Tuning a helical minibinder against a cyanobacterial oligoketide cyclase/lipid transport protein

The surface this binder covers is a hydrophobic patch edged with arginines, formed by two stretches of the target, an oligoketide cyclase/lipid transport protein from Cyanobacteriota. Every structure and outcome here is a computed view of the interface, with nothing measured at the bench.

Target sequence: MNEEDLLPTSLDGSELLEPEPTVEAADAVEITTEARERERCLTARIAIARPLEPIWQVLTNYEALPEFIPSLEASRRLAHPHGGVRVEQIGFQQLLRVNFRARVVLDLDEIYPEQIHFRMVEGDFRRFEGYWSLAPTTDPTAGEVTTLTYNLTVLPPRTMPVGLIAQRLRRDLTVNLLAIRQRVTGT

Starting binder, 65 residues: MEELEKIAYSLFAIVFELVELYEKTGDPLIKKLAKRVALLYKAVVKKIEELEAKEKKKGKKGKKQ

Folding the sequences together gives this model.
């Protein structure tokens, strides 16, 4: 059992993925949180040195997301009763595998190629909705860069402290955005 | 119903703290405690859900007044 084998890996085990960012985290993922009573609105951003199309393809391949999103245990397409995109996702607290899986069934509205809006229609929260947004820019030196934004408004049930849920979600979003960038860029 | 919600809230907070402590320490006793308290949380939530289901059935039968 070496020090490399000691590390559990839902996170990479460094300050890069913790609430107090290092220099590398400050270069990678920006997160803000707004509070309104028991609702929390989280917004996370990352710049990806790619045009938006490959990012769109990664984000909309919903059933492959668990292959590289560590906080996501399962993501399955479901039949939608009125047409459209419906996905069941299971994630949240997988470390113990004991008791804090969160399940959401989301309806997604794909506004190709720049926005995906989602809204929970069934699941473990009282409200769970938001969007992904792709904002392309062109840098004369770096070429095409896309800012990927994730926005989430969440209202947990009264049985769950909202501050603790938001704290966990912030950590998961940091890891998830880094994982998406790596998936898209191959690095 | 409200009392059970307060109990579930407290149990969740304890589990969250035990999980955070286990992540820092790796102590197998802390992991075991987290699992046990999480089971208590689930039992309380299951009871809340049963009571909510009974209230919905009473509400449906009472709609014809």
């Amino acid at each position: 059992m070496n020090e490399e084998d000691l590390l559990p890996t839902s996170l990479d085990g460094s300050e890069l993925l913790e609430p107090e960012p290092t220099v590398e985290a400050a270069d990678a993922v920006e997160i803000t949180t707004e509070a309104r009573e028991r609702e929390r609105c989280l917004t996370a951003r990352i710049a990806i040195a790619r045009p938006l199309e490959p990012i769109w393809q990664v984000l909309t391949n919903y059933e492959a997301l668990p292959e590289f999103i560590p906080s996501l245990e399962a993501s399955r397409r479901l039949a939608h009763p009125h047409g459209g995109v419906r996905v069941e996702q299971i994630g949240f607290q997988q470390l113990l595998r004991v008791n804090f899986r969160a399940r959401v069934v989301l309806d997604l509205d794909e506004i190709y190629p720049e926005q995906i809006h989602f809204r929970m229609v069934e699941g473990d929260f009282r409200r769970f909705e938001g969007y992904w947004s792709l904002a392309p820019t062109t840098d004369p030196t770096a070429g095409e860069v896309t800012t990927l934004t994730y926005n989430l408004t969440v209202l947990p049930p009264r049985t769950m402290p909202v501050g603790l849920i938001a704290q966990r979600l912030r950590r998961d979003l940091t890891v998830n955005l880094l994982a998406i960038r790596q998936r898209v860029t191959g690095t | 119903m409200e009392e059970l919600e307060k109990i579930a809230y407290s149990l969740f907070a304890i589990v969250f703290e035990l999980v955070e402590l286990y992540e820092k320490t790796g102590d197998p006793l802390i992991k075991k405690l987290a699992k046990r308290v999480a089971l208590l949380y689930k039992a309380v939530v299951k009871k809340i859900e049963e009571l909510e289901a009974k209230e919905k059935k009473k509400g449906k039968k009472g709609k014809k007044q």

Binder helix 1 lies across the target's Phe100 and its Arg158–Pro161 loop, reaching Leu164, Ile165 and Arg168. Helix 2 meets the target's Val98–Phe100 and Thr159. Each step makes substitutions in the parent sequence, the best binder so far, which carries on unless replaced.

Step 1. K35R+Y41F alters helix 2, where Lys35 rests on target Val98 and Tyr41 contacts target Phe100 and hydrogen-bonds to Thr159. Predicted association is disfavored relative to the parent sequence. No reliable pose emerges. Losing the tyrosine hydroxyl may matter, but the substitutions cannot be separated.

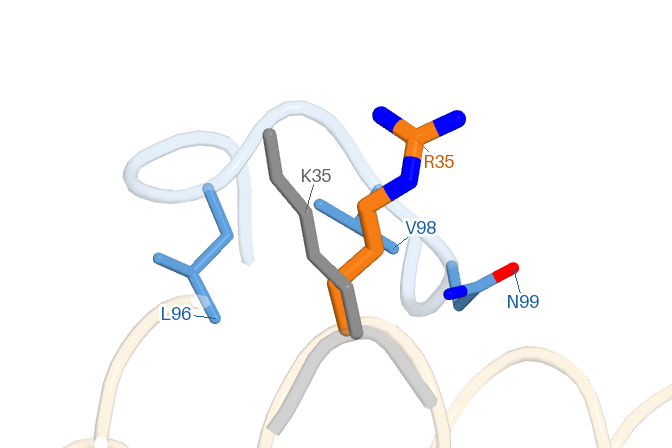
K35R overlaid on the parent pose near target Leu96, Val98 and Asn99, with the old side chain gray, the new one orange and target residues blue. These views use one predicted model apiece and draw its polar contacts as dashes; the text goes by what most predictions agree on, which may be fewer bonds.

Step 2. V15L+V19R replaces helix 1 valines that touch target Phe100 and Leu96, respectively. The pair is predicted to reduce affinity. The placement becomes uncertain, perhaps because arginine brings charge to a nonpolar contact.

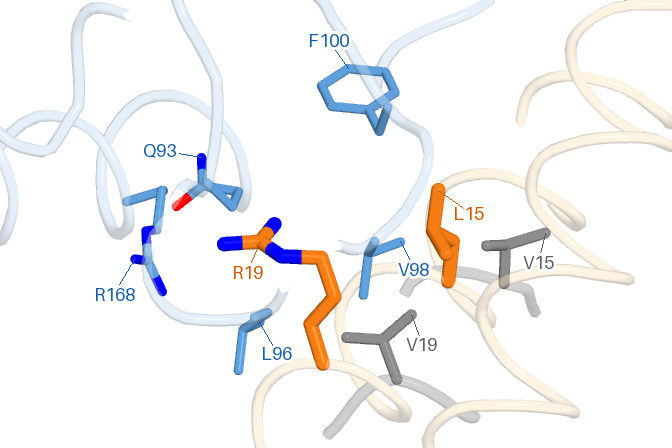
V15L+V19R with target Leu96, Val98, Phe100 and Arg168.

Step 3. E5S+I48M changes Glu5, which lies against target Arg158, and Ile48 in helix 2, which grazes target Thr159. The variant loses predicted affinity and has no dependable pose. Removing an acid beside an arginine is one possible cause.

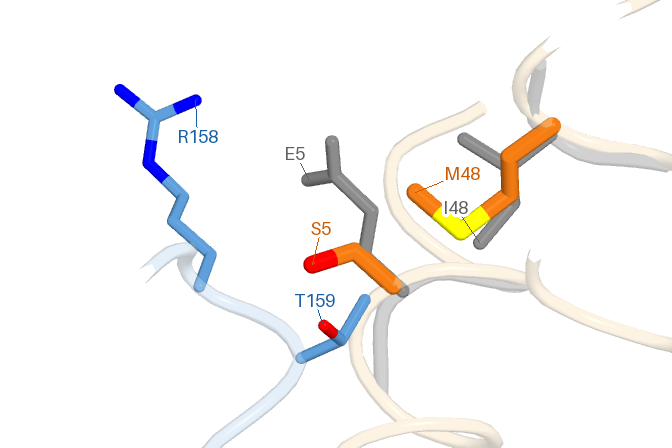
E5S+I48M overlaid on the parent pose beside target Arg158 and Thr159.

Step 4. E23K reverses the charge of a helix 1 glutamate salt-bridged to target Arg168. This shifts predicted binding unfavorably. The binder finds no convincing position, probably because lysine turns attraction into repulsion.

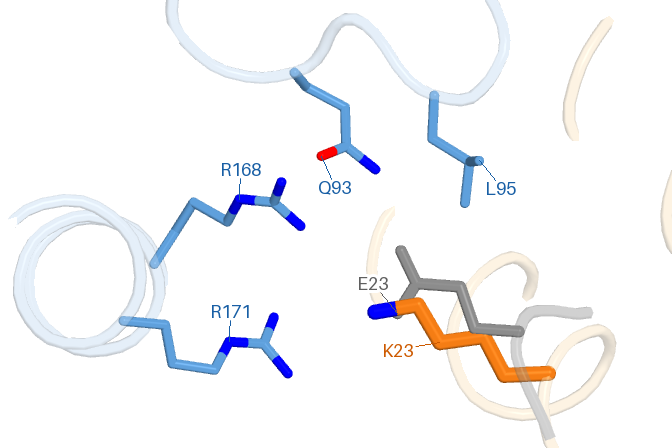
E23K overlaid on the parent pose near target Arg168 and Arg171.

Step 5. K31L+A38E changes helix 2 at Lys31, which brushes target Leu96, and Ala38, which sits on target Phe100. Modelled association is less favorable than the parent's. The pose is unresolved, though a carboxylate would plausibly fit poorly against that ring.

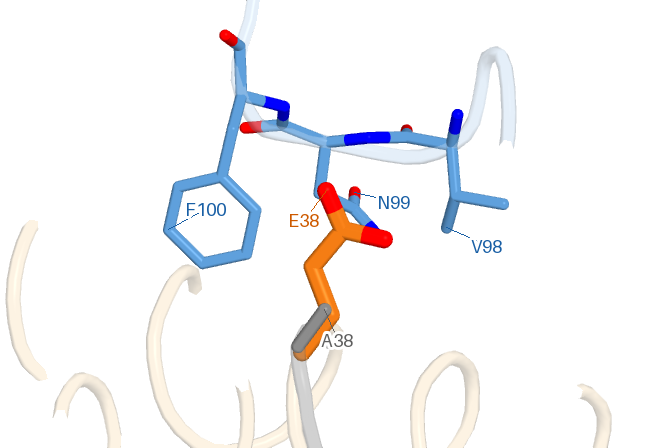
A38E overlaid on the parent pose by target Val98, Asn99 and Phe100.

Step 6. F16E+K35M replaces Phe16, on target Leu164, and Lys35, on target Val98. The combination is expected to reduce affinity. With no trustworthy pose to inspect, I can only suspect the exchange of a hydrophobic ring for an acid.

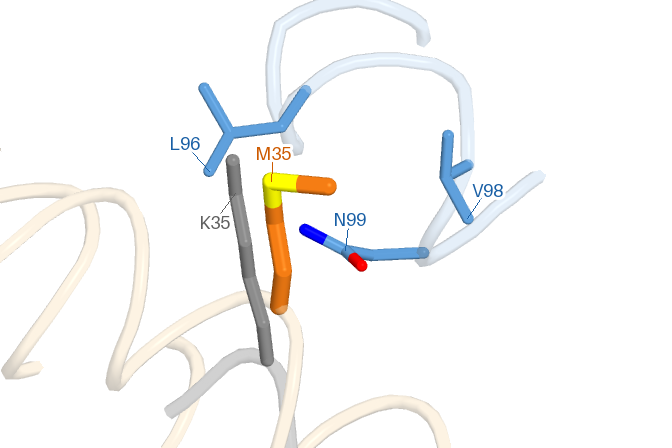
K35M near target Leu96, Val98 and Asn99.

Step 7. V15F+A38S changes residues on different helices that both touch target Phe100. The variant roughly keeps its predicted affinity, and the parent stays. Phe15 maintains the contact, Ser38 only skims target Asn99 and Phe100, and binder Lys35 leaves target Val98. Position 15 apparently has room for a ring.

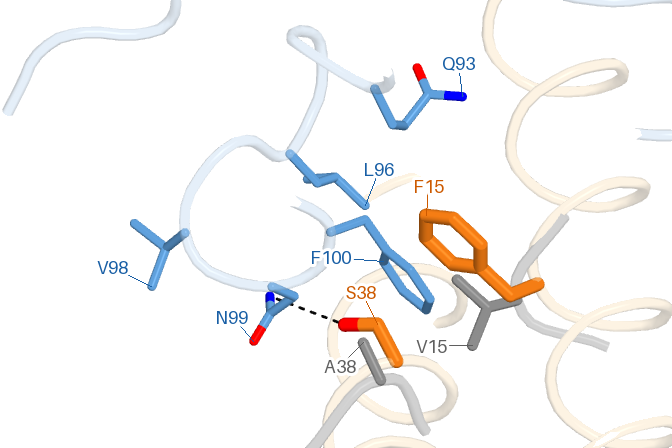
V15F+A38S around target Val98, Asn99 and Phe100.

Step 8. F16L puts an aliphatic side chain in place of the ring on target Leu164. Predicted binding shifts unfavorably, and no pose is well defined. Hydrophobicity alone seems insufficient here, so the ring's reach or flat face probably matters.

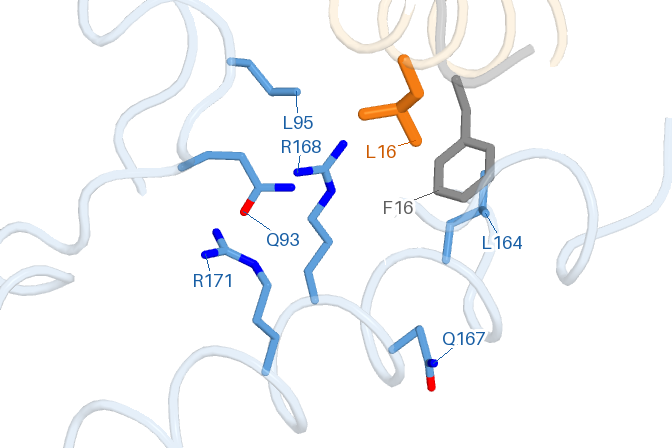
F16L near target Leu95, Leu164 and Arg168.

Step 9. F16Y+I48V adds a hydroxyl to that same ring and shortens the residue grazing target Thr159. Predicted association is on par with the parent sequence, which is retained. In a shifted pose, Tyr16 keeps target Leu164 and hydrogen-bonds to Gln167, while Val48 settles on target Thr159. Binder Glu23 loses its salt bridge and Tyr41 its hydrogen bond, so gains and losses may cancel.

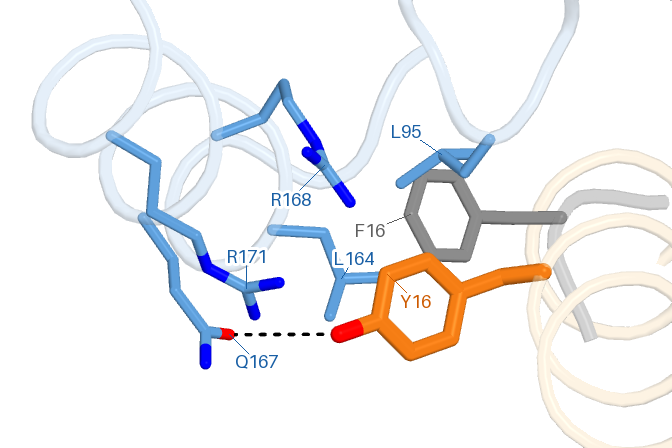
F16Y with target Leu164, Gln167 and Arg168.

Step 10. V15A+L39M trims the valine on target Phe100 and changes a helix 2 leucine with no persistent target contact. The pair is predicted to enhance affinity and becomes the parent sequence. Ala15 still touches Phe100, and Met39 makes no lasting contact. Binder Phe16 gains target Arg168 and Glu23 gains Gln94, while Val19 leaves Leu96. These contacts do not reveal which substitution helps.

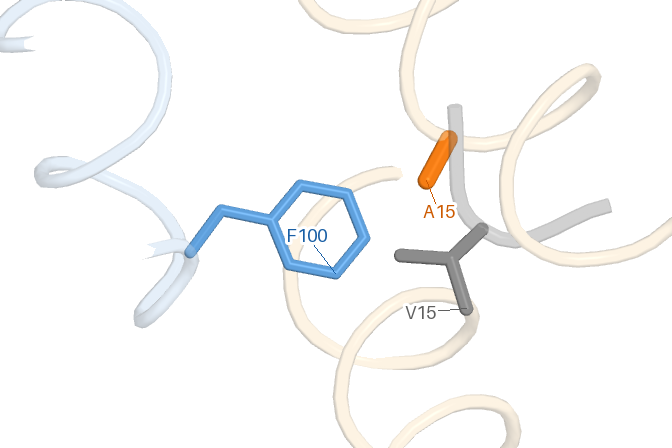
V15A beside target Phe100.

Step 11. Y9R+A15V replaces the helix 1 tyrosine lying on target Thr159, Met160 and Pro161, and restores valine where Ala15 touches target Phe100. The variant gains greatly in predicted affinity and is carried forward. Arg9 keeps the loop contacts, adds target Arg158 and hydrogen-bonds to its backbone, while Val15 only brushes target Val98. A long side chain that both packs and donates a hydrogen bond likely suits this loop, though Arg9 is not tested alone.

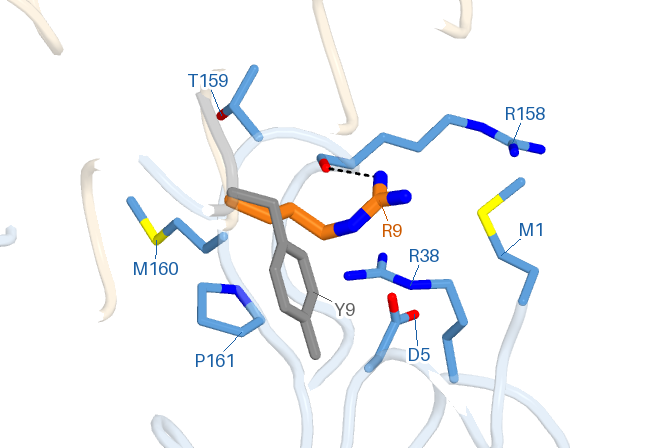
Y9R against target Arg158, Thr159, Met160 and Pro161, with the old binder overlaid on the new pose.

Step 12. E5K+F16Y changes Glu5, on target Arg158, and Phe16, now contacting target Leu95, Leu164 and Arg168. Modelled binding shifts unfavorably. The binder moves, leaving Lys5 scarcely in contact, while Tyr16 keeps only Leu164 of those partners and hydrogen-bonds to target Gln167 and Arg171. Tyr16 was tolerated in step 9, so repulsion between Lys5 and Arg158 is my suspect, although the background differs.

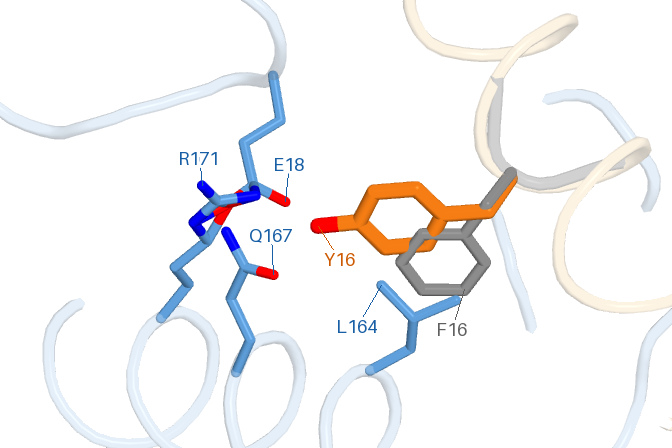
F16Y near target Leu164, Gln167 and Arg171, with the old binder overlaid on the new pose.

Step 13. F12Y+Y22A alters helix 1 at Phe12, nestled among target Phe100, Met160, Pro161 and Ile165, and Tyr22, which skims target Arg97. Predicted association is on par with the parent, which stays. Tyr12 preserves the packing and hydrogen-bonds to target Arg168, and Ala22 brushes target Leu95. The pose shifts and binder Val19 and Glu23 leave target Gln94, perhaps offsetting the new bond.

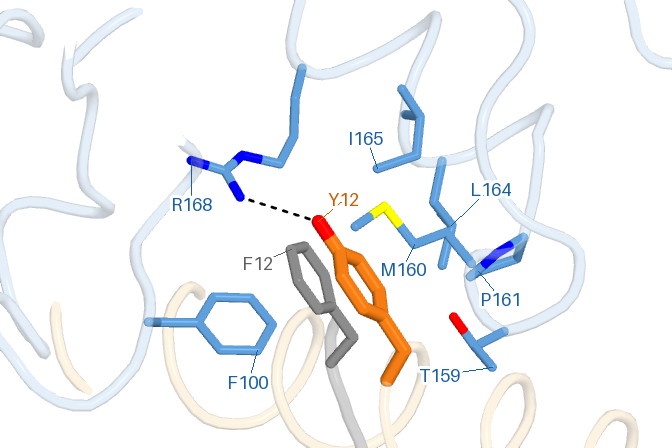
F12Y among target Phe100, Met160, Pro161, Ile165 and Arg168.

Step 14. R9Q+Y41F changes residues hydrogen-bonded to the target loop, Arg9 at the Arg158 backbone and Tyr41 at Thr159. The pair is predicted to reduce affinity. In a shifted pose, Gln9 keeps the backbone bond but stops packing on Arg158, while Phe41 packs as before without a hydrogen bond. Either loss could contribute, and Y41F also featured in step 1.

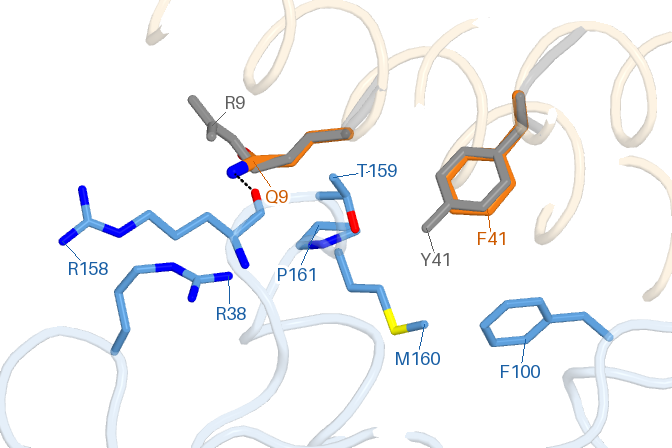
R9Q+Y41F near target Phe100, Arg158 and Thr159, with the old binder overlaid on the new pose.

Step 15. F12L removes the ring seated among target Phe100, Met160, Pro161 and Ile165. The variant about keeps its predicted affinity, so the parent is unchanged. Leu12 holds all but Ile165, and the binder shifts so that its Phe16 reaches target Phe100, possibly compensating. Aromaticity looks dispensable at position 12.

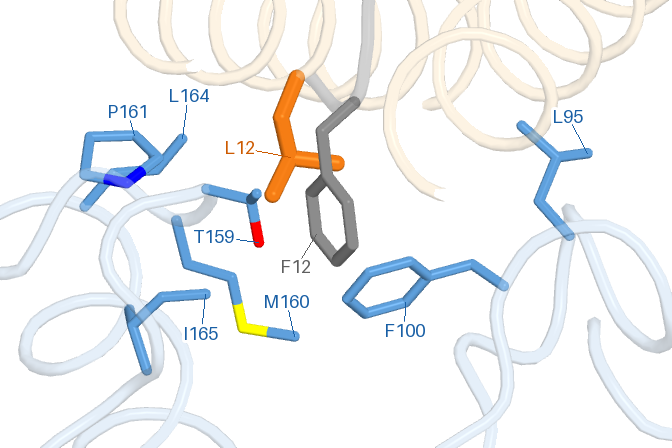
F12L among target Phe100, Met160, Pro161 and Ile165.

Step 16. F12I tries leucine's isomer in the same hydrophobic site. Predicted binding shifts sharply for the worse. Ile12 touches the same residues as Leu12, so its own contacts do not explain the difference. The pose moves and binder Glu20 loses its salt bridge to target Arg171. Perhaps branching so near the backbone, absent from Phe, Tyr and Leu, seats the helix poorly.

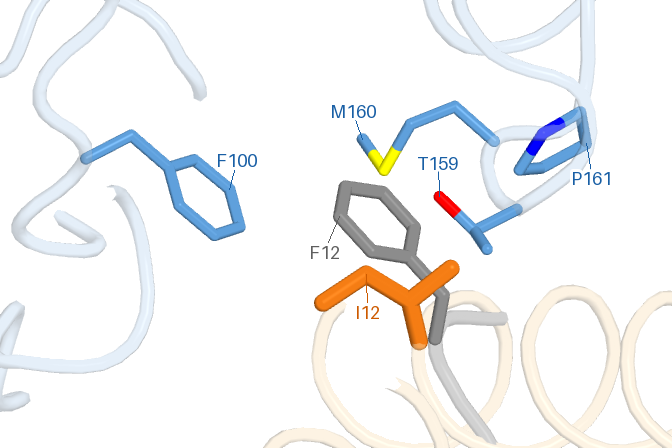
F12I by target Phe100, Met160 and Pro161, with the old binder overlaid on the new pose.

Step 17. A13I enlarges a helix 1 alanine that touches target Leu11. Predicted association is favored over the parent sequence, which this variant replaces. Ile13 lies on target Pro161 and Leu164, binder Phe12 also reaches Leu164, and Glu23 hydrogen-bonds to target Gln94. The larger side chain probably covers nonpolar surface that alanine could not reach.

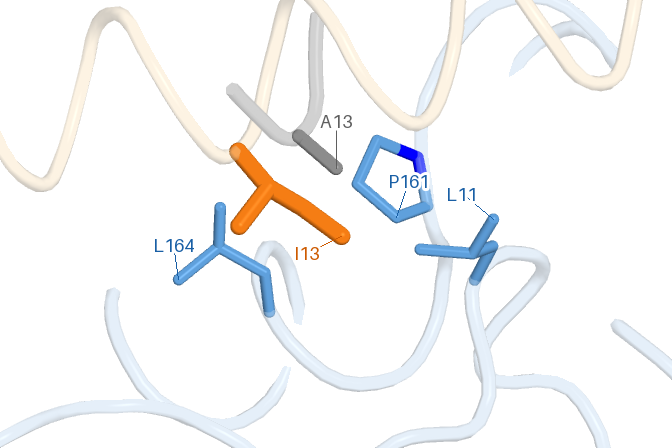
A13I with target Leu11, Pro161 and Leu164.

Step 18. K42E reverses the charge of a helix 2 lysine that lies on target Phe100 and hydrogen-bonds to the Asn99 backbone. It is predicted to reduce affinity severely. Glu42 hardly reaches Asn99, the pose shifts, and binder Val19 and Glu23 lose their hold on target Gln94. The likely cause is that glutamate is shorter and cannot donate that hydrogen bond.

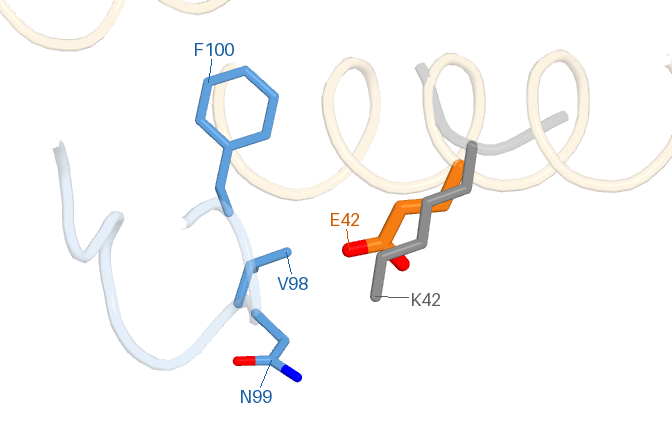
K42E beside target Val98, Asn99 and Phe100.

The best design comes from step 17 and carries Y9R+A13I+L39M relative to the start. It is predicted to bind far better, with a confidently modelled interface.

Final binder: MEELEKIARSLFIIVFELVELYEKTGDPLIKKLAKRVAMLYKAVVKKIEELEAKEKKKGKKGKKQ

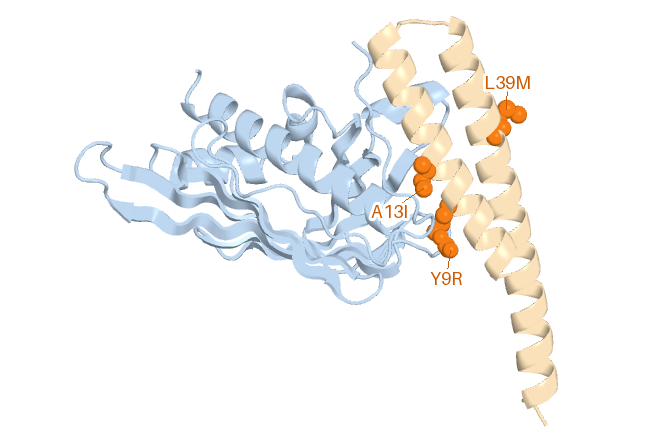
The final complex, with the target pale blue, the binder pale orange and side chains that differ from the start as orange spheres.

For this target, the predictions favor a hydrophobic center on helix 1. That means Phe or Leu at binder position 12 (Tyr also passes in a pair), Ile at 13 and an aromatic ring at 16, preferably Phe, together covering target Phe100, Pro161 and Leu164. Binder Val19 extends this onto target Leu95 and Val98, while position 15 accepts several sizes.

Around that center, they favor hydrogen-bond donors: binder Arg9, Tyr41 and Lys42 for the target backbone at Arg158, Thr159 and Asn99, respectively. Acids suit the arginine rim, where binder Glu5 pairs with target Arg158, Glu20 with Arg168 and Arg171, and Glu23 with Arg97.

The clearest things to avoid in the binder are Ile12, Leu16, Lys23 and Glu42, each predicted to weaken binding on its own. Replacing Glu5, removing the Tyr41 hydroxyl or putting charge at 16, 19 or 38 also looks unfavorable, though that evidence comes only from paired substitutions.